Tuning an antibody against an immunity repressor

Our target is an immunity repressor, or possibly one domain of it. The site we are looking at is a largely helical surface, where hydrophobic side chains lie among charged ones.

Here is the target's sequence: MTDEPRSLQIAQRLRGFLYDEGVPAIRLAQALGLSQSKIARRMTGTVALSIDELDVIADILGIRFEWLVTGNGPRFRPTTQD

And here is our starting binder, an antibody Fv: VH: QVQLQHSGGGLEQPGGSLRISCAASGFSIRSSVMSWVRQAPGKGLQWVSTILGYGGRTHYADSVRGRFTVSRDTSKNMVYLQMNSLRVEDTALYYCVKVGLLPLFWGQGTLVTVSS VL: DIQMTQSPATLSVSPGETVTLSCRASQSVDGWLAWYRHKAGQAPMILVSGTSTRASGAPARFSGSGYGTEFTLTITSLQSEDFAVYYCLQDNIQILTFGQGTKVEVK

The predicted pose of the binder on its target:
Amino acid sequence: MTDEPRSLQIAQRLRGFLYDEGVPAIRLAQALGLSQSKIARRMTGTVALSIDELDVIADILGIRFEWLVTGNGPRFRPTTQD
Amino acid sequence: QVQLQHSGGGLEQPGGSLRISCAASGFSIRSSVMSWVRQAPGKGLQWVSTILGYGGRTHYADSVRGRFTVSRDTSKNMVYLQMNSLRVEDTALYYCVKVGLLPLFWGQGTLVTVSS
Amino acid sequence: DIQMTQSPATLSVSPGETVTLSCRASQSVDGWLAWYRHKAGQAPMILVSGTSTRASGAPARFSGSGYGTEFTLTITSLQSEDFAVYYCLQDNIQILTFGQGTKVEVK
Repeated sequence: MTDEPRSLQIAQRLRGFLYDEGVPAIRLAQALGLSQSKIARRMTGTVALSIDELDVIADILGIRFEWLVTGNGPRFRPTTQD
Repeated sequence: QVQLQHSGGGLEQPGGSLRISCAASGFSIRSSVMSWVRQAPGKGLQWVSTILGYGGRTHYADSVRGRFTVSRDTSKNMVYLQMNSLRVEDTALYYCVKVGLLPLFWGQGTLVTVSS
Repeated sequence: DIQMTQSPATLSVSPGETVTLSCRASQSVDGWLAWYRHKAGQAPMILVSGTSTRASGAPARFSGSGYGTEFTLTITSLQSEDFAVYYCLQDNIQILTFGQGTKVEVK
């Protein structure tokens, strides 16, 4: 069922995104300056991702913060470098 | 769209100091991983330094550690590289780089020349 | 520390040829190896990420492969804009490790 806490819904959505894009979770640990064990606890939802952590994750992955938090709207930010 | 505009390059003497700057637009540097990469004449690309978006932790190549400082001003959306104790081998085109998994975004570079 | 070694240092070829560039890592690379084309006076352009994924906007003539410590970039039917320097990059986000480059020049 999907009546889980927001923090777990975010973790599930993030894991799904990383799987779909072929991005290993260690890449998020690198971006956040966290150990492998600390990122693993966040990916399982054992430790909730903080707002500041979500900002960095959305930036490094090029995804919208609103989509990451709520699942609503377009997934990706526009990325144009002309 | 992501844009990175460089400034502050120029000519300096060995032992001197210079600060180069990178103005970011199209994103906030507050949450971004930003790097400096340089290319000396006739040489390949060399990573110089990185500042993380979370906590502002910094990393430096061994060749510049203790001499260069990367910093940022999130209110102005600017990244800086303070280069002290300059050496001739620091002569290079310096790129500001926004680190992203898909992909890196590069500025056009600014030239720093160190010679007597 | 990981080191990236590219070969050959220089490759002299004619337009329309197929070329293969090599990159060797000093340790096994877990995940993110990219290939860049760098033309003088321009920012480097990404061609391949994640070892084998062609980047959005990169021409179809570029393909990457490899695993562990050995990686290749193949360019089929080389075009005039492909005479440039090519870099492999091991990207740990905090540290970016470039190979020394392979210069592809017109014969």

Every structure and binding outcome that follows is a computed prediction, and none comes from an assay. Residues are numbered sequentially along each chain, rather than by an antibody convention.

At the start, heavy-chain S32 and K98 meet target D59, while heavy-chain V33 and L101 meet target I60. The light chain covers target R27, Q30 and their neighbours. Each step makes one or two substitutions in the running best and is compared with it.

We begin with heavy-chain S32D/R57N, in CDR-H1 and CDR-H2. Following these substitutions, predicted binding is greatly reduced. The serine hydrogen-bonds to target D59 and the arginine to the backbone of target G33, but the variant cannot be placed reliably on the target. An aspartate beside D59 may be repelled, though we cannot separate that from losing the arginine. We keep the starting design.

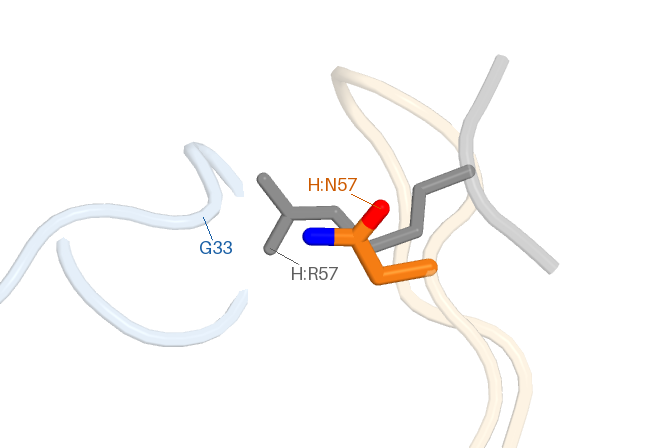
Heavy-chain R57N beside target G33, with the old side chain gray, the new one orange and the target blue. Dashes in these pictures mark polar contacts in a single prediction; the text goes by what most predictions agree on, which may be fewer bonds.

Next is heavy-chain V99F, in CDR-H3. With it, the binder is predicted to hold the target about as firmly. Valine only grazes target I60, whereas phenylalanine rests against it. Meanwhile, packing against target Q30 passes from light-chain Q94 to N92. The added hydrophobic contact brings no clear gain, so valine stays.

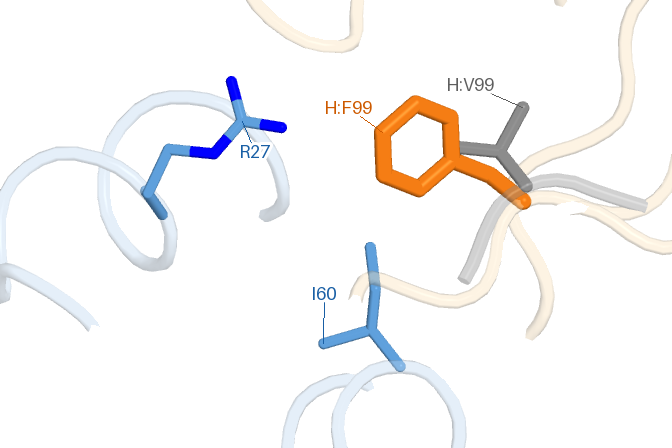
Heavy-chain V99F with target R27 and I60.

Assuming the binder acquires heavy-chain G100N/F105A, both in CDR-H3, the complex is expected to be far less stable. The glycine lightly touches target I60; in an altered binding pose, the asparagine brushes target V23, P24 and R27 instead. The alanine gives up phenylalanine's contact with target Q81. Either substitution might disturb the loop, and we keep neither.

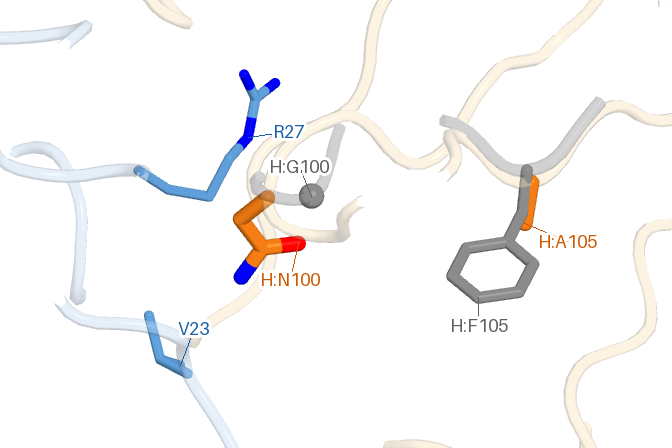
Heavy-chain G100N/F105A with target V23 and R27, the old binder overlaid on the new pose.

With heavy-chain L52Q/L101I, in CDR-H2 and CDR-H3, the modelled association seems to deteriorate. The glutamine replaces glancing contacts with a hydrogen bond to the backbone of target A31. The isoleucine keeps the backbone bond to target I60, but packs against target V23, R27 and I60 rather than R27 and L61. Elsewhere, heavy-chain R57 loses its bond to target G33, and light-chain N92 again takes over packing from Q94. The new hydrogen bond apparently fails to pay for the rearrangement, and the pair is dropped.

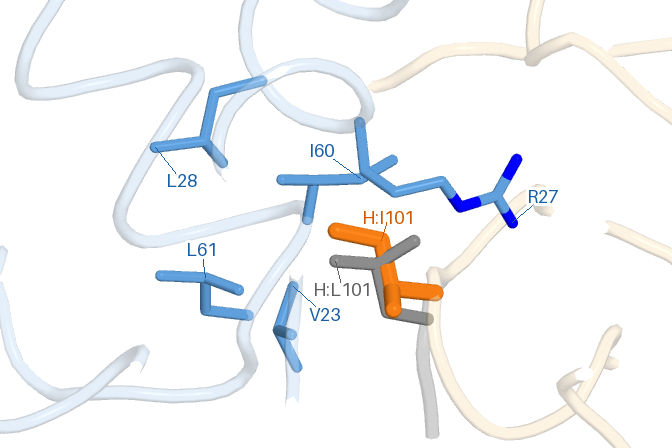
Heavy-chain L101I among target V23, R27, L28, I60 and L61.

Now take heavy-chain L52F alone. Following this substitution, computed binding is sharply reduced. The leucine skims target Q30, A31 and G33, and with phenylalanine no dependable pose emerges. Perhaps there is too little room here for a rigid ring. Leucine stays.

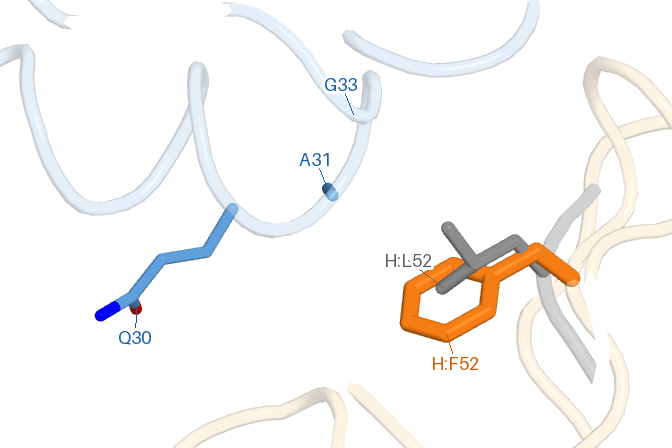
Heavy-chain L52F near target Q30, A31 and G33.

With heavy-chain F27L/S32I, both in CDR-H1, the binder is predicted to hold the target less firmly. Neither residue at heavy-chain position 27 makes lasting contact with the target. The isoleucine lies against target D59 but has no hydroxyl to replace serine's hydrogen bond. The pose shifts, and heavy-chain F105 leaves target Q81. The missing bond is a plausible cause, although F27L could also reshape the loop. We set both aside.

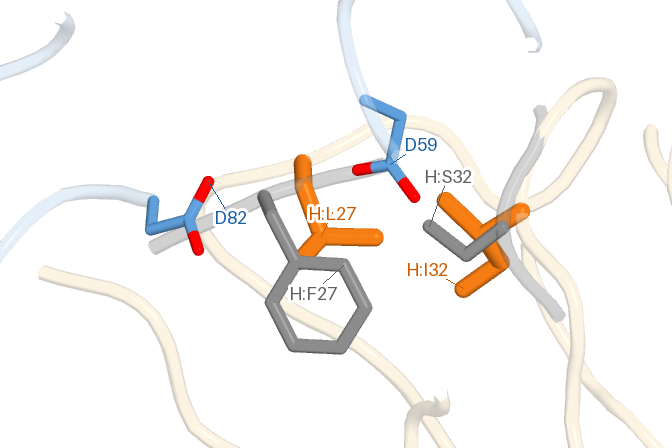
Heavy-chain F27L/S32I with target D59 and D82.

Suppose the binder acquires heavy-chain L101D/L104N, in CDR-H3. The complex is then expected to be much less stable. In the running best, L101 packs against target R27 and L61 and bonds to the backbone of I60, while heavy-chain L104 just reaches target Q81. The variant has no trustworthy pose. Burying a carboxylate among hydrophobic residues is probably costly, though this step does not isolate it. Both leucines remain.

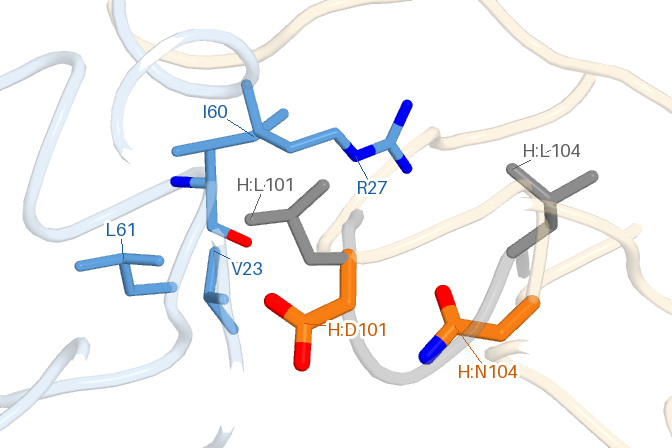
Heavy-chain L101D/L104N overlaid on the earlier pose, with target V23, R27, I60 and L61.

With heavy-chain L104F in CDR-H3 and light-chain D91Y in CDR-L3, the predicted association seems to deteriorate badly. Neither new ring engages the target consistently. The leucine's faint contact with target Q81 goes, as do the aspartate's salt bridge and backbone hydrogen bond to target R27. Light-chain D30 picks up a bridge to that arginine, but heavy-chain L101 stops packing against it, and light-chain W32 leaves target P24. This suggests that where the acid sits matters, as well as its charge. The running best is unchanged.

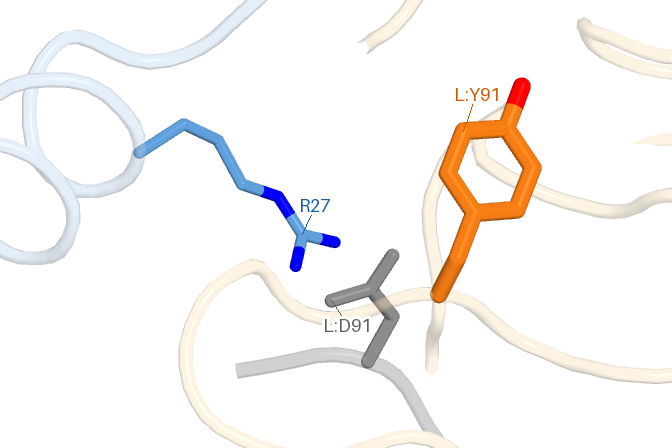
Light-chain D91Y beside target R27.

Following heavy-chain K98L, at the base of CDR-H3, predicted binding is greatly reduced. The lysine forms a salt bridge with target D59, which leucine cannot do, and the variant finds no convincing pose. Since this substitution comes alone, we have good reason to suspect that the charge pair is an anchor. We keep the lysine.

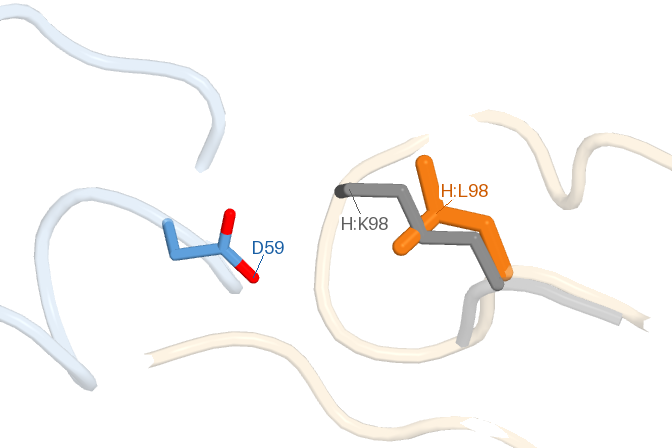
Heavy-chain K98L overlaid on the earlier pose, beside target D59.

With light-chain Q94R, in CDR-L3, the binder is predicted to hold the target far less firmly. The glutamine lies against target Q30 and hydrogen-bonds to its backbone; with arginine, the binder's placement is uncertain. A longer, positive side chain may fit poorly on a helix that already carries target R27. Glutamine stays.

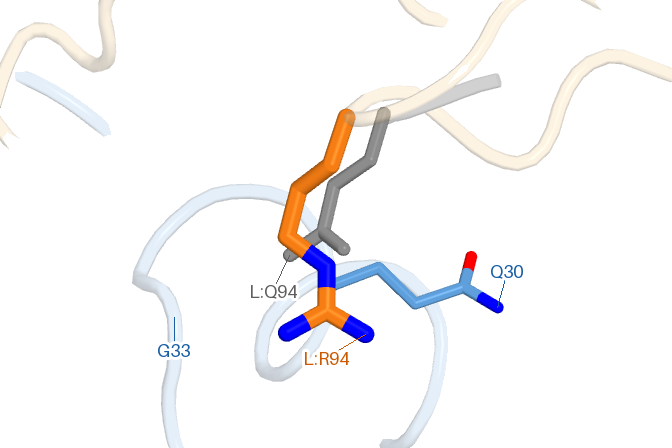
Light-chain Q94R with target Q30 and G33.

Assuming the binder acquires heavy-chain G100T/L102Y, in CDR-H3, the complex is expected to be more stable. Threonine packs against target I60, which glycine hardly reaches. The tyrosine makes no persistent contact, where leucine grazes target L61, and heavy-chain F105 lets go of target Q81. Filling space beside I60 is an appealing explanation, but the credit belongs to the pair. We carry both forward as the new running best.

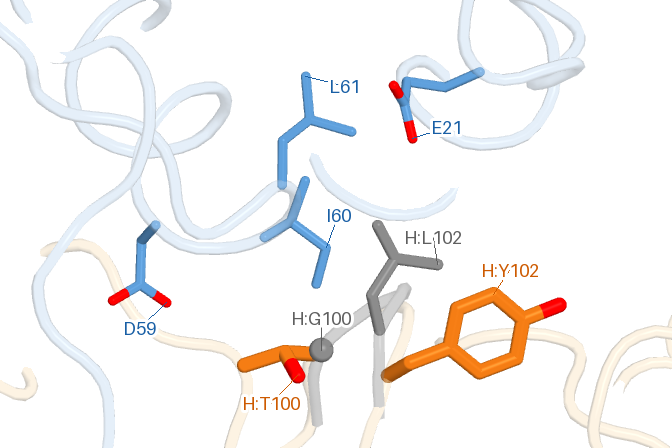
Heavy-chain G100T/L102Y with target E21, D59, I60 and L61.

On that background, we try heavy-chain V33M/Y54L, in CDR-H1 and CDR-H2. The modelled association seems to weaken. Valine touches target A31 and I60, while methionine keeps only A31. In the running best, the tyrosine packs against target D52, D55 and V56 and hydrogen-bonds to D55; leucine meets only D52 and E53. Heavy-chain L101 gains packing against target I60, and light-chain D91 regains its salt bridge to target R27, apparently without making up for the losses. Neither substitution is kept.

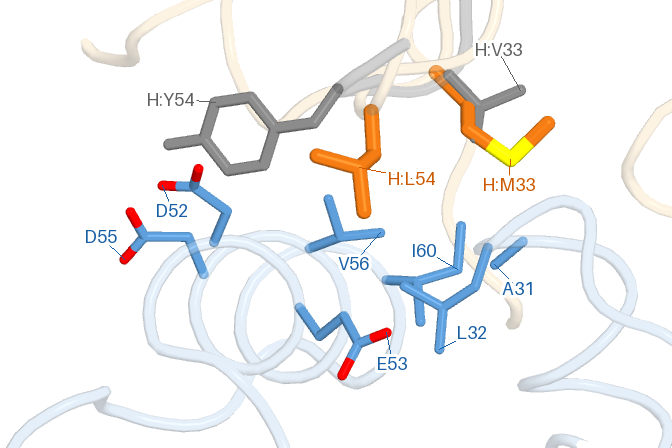
Heavy-chain V33M/Y54L with target A31, D52, E53, D55, V56 and I60.

Following heavy-chain Y54I/L101V, in CDR-H2 and CDR-H3, predicted binding is enhanced. Isoleucine gives up the bond to target D55 and packs against D52, E53 and V56, the last of which leucine misses in the previous step. Valine preserves the backbone bond to target I60 and moves its packing from V23 and R27 to I60 and L61.

Around them, heavy-chain Y102 gains a hydrogen bond to target E21, light-chain D91 bridges to target R27, and light-chain N92 trades a hydrogen bond to target Q30 for packing. Compact, beta-branched side chains may suit these spots, but branching is no guarantee, since heavy-chain L101I belongs to an earlier losing pair. Both substitutions join the running best.

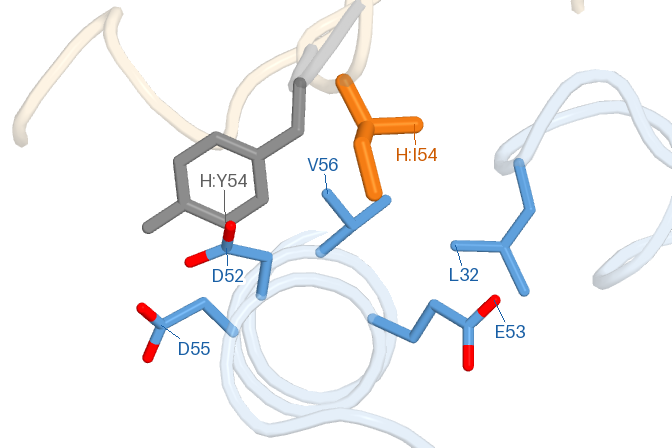
Heavy-chain Y54I with target L32, D52, E53, D55 and V56.

With light-chain I95V, in CDR-L3, the binder is expected to hold the target about as firmly. Neither side chain has a steady partner on the target, so removing one methyl group plausibly matters little. We retain isoleucine.

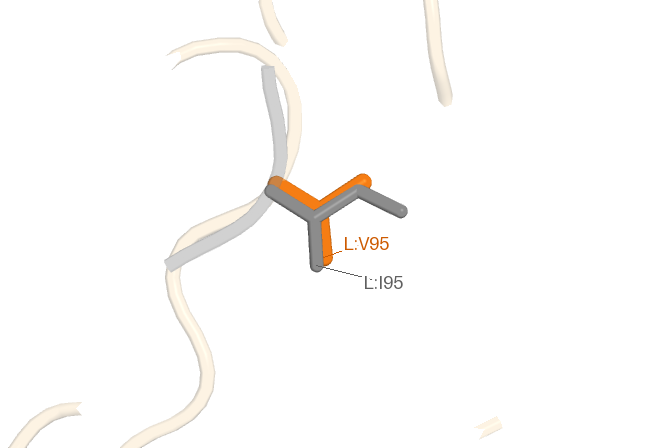
Light-chain I95V, with no target residue near enough to draw.

If the binder acquires heavy-chain G53P, in CDR-H2, the complex is predicted to be more stable. Glycine makes no sustained contact, whereas the proline ring rests on target V56. Proline also restricts the backbone and may hold the loop ready for binding. This time the gain belongs to a single substitution, and we keep it.

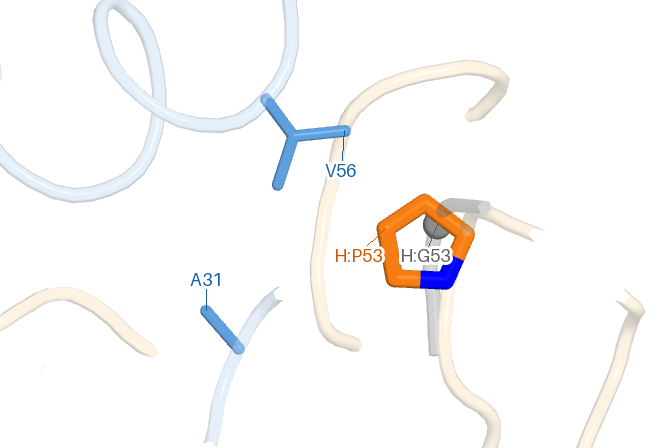
Heavy-chain G53P with target A31 and V56.

That gives us the best design overall, heavy-chain G53P/Y54I/G100T/L101V/L102Y with the light chain unchanged. It is predicted to bind far better than the start, and its interface is modelled with confidence.

Here is its sequence: VH: QVQLQHSGGGLEQPGGSLRISCAASGFSIRSSVMSWVRQAPGKGLQWVSTILPIGGRTHYADSVRGRFTVSRDTSKNMVYLQMNSLRVEDTALYYCVKVTVYPLFWGQGTLVTVSS VL: DIQMTQSPATLSVSPGETVTLSCRASQSVDGWLAWYRHKAGQAPMILVSGTSTRASGAPARFSGSGYGTEFTLTITSLQSEDFAVYYCLQDNIQILTFGQGTKVEVK

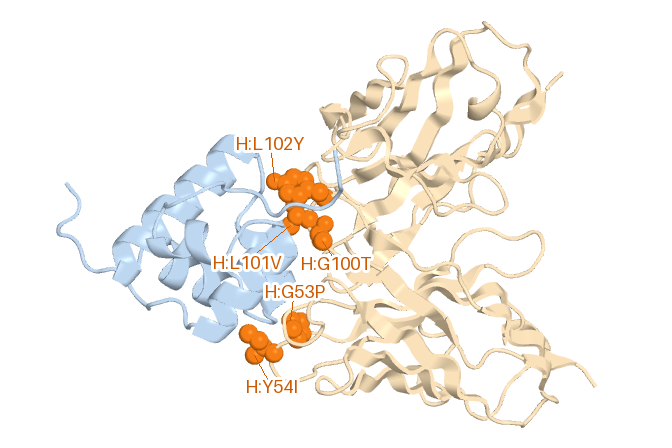
The whole final complex, with the target pale blue, the binder pale orange and side chains that differ from the start as orange spheres.

So what does this target want? The predictions favor matched partners for its charges: heavy-chain K98 and the small hydroxyl of S32 for target D59, and light-chain D91 for target R27. Around target V56, I60 and L61, they favor compact packing from heavy-chain V33, P53, I54, T100 and V101, though only the proline's benefit is shown on its own. Light-chain W32 and I93 add aromatic and aliphatic packing around target R27. Heavy-chain R57, heavy-chain Y102 and light-chain Q94 supply hydrogen bonds to target G33, E21 and Q30, respectively.

The predictions argue against a phenylalanine at heavy-chain 52, an arginine at light-chain 94 and losing the charge at heavy-chain 98. Less directly, the paired substitutions warn against acids at heavy-chain 32 or 101, and against giving up the hydroxyl of heavy-chain S32 or the acid at light-chain 91. What they favor is keeping the polar anchors while fitting modest side chains closely around the hydrophobic patch.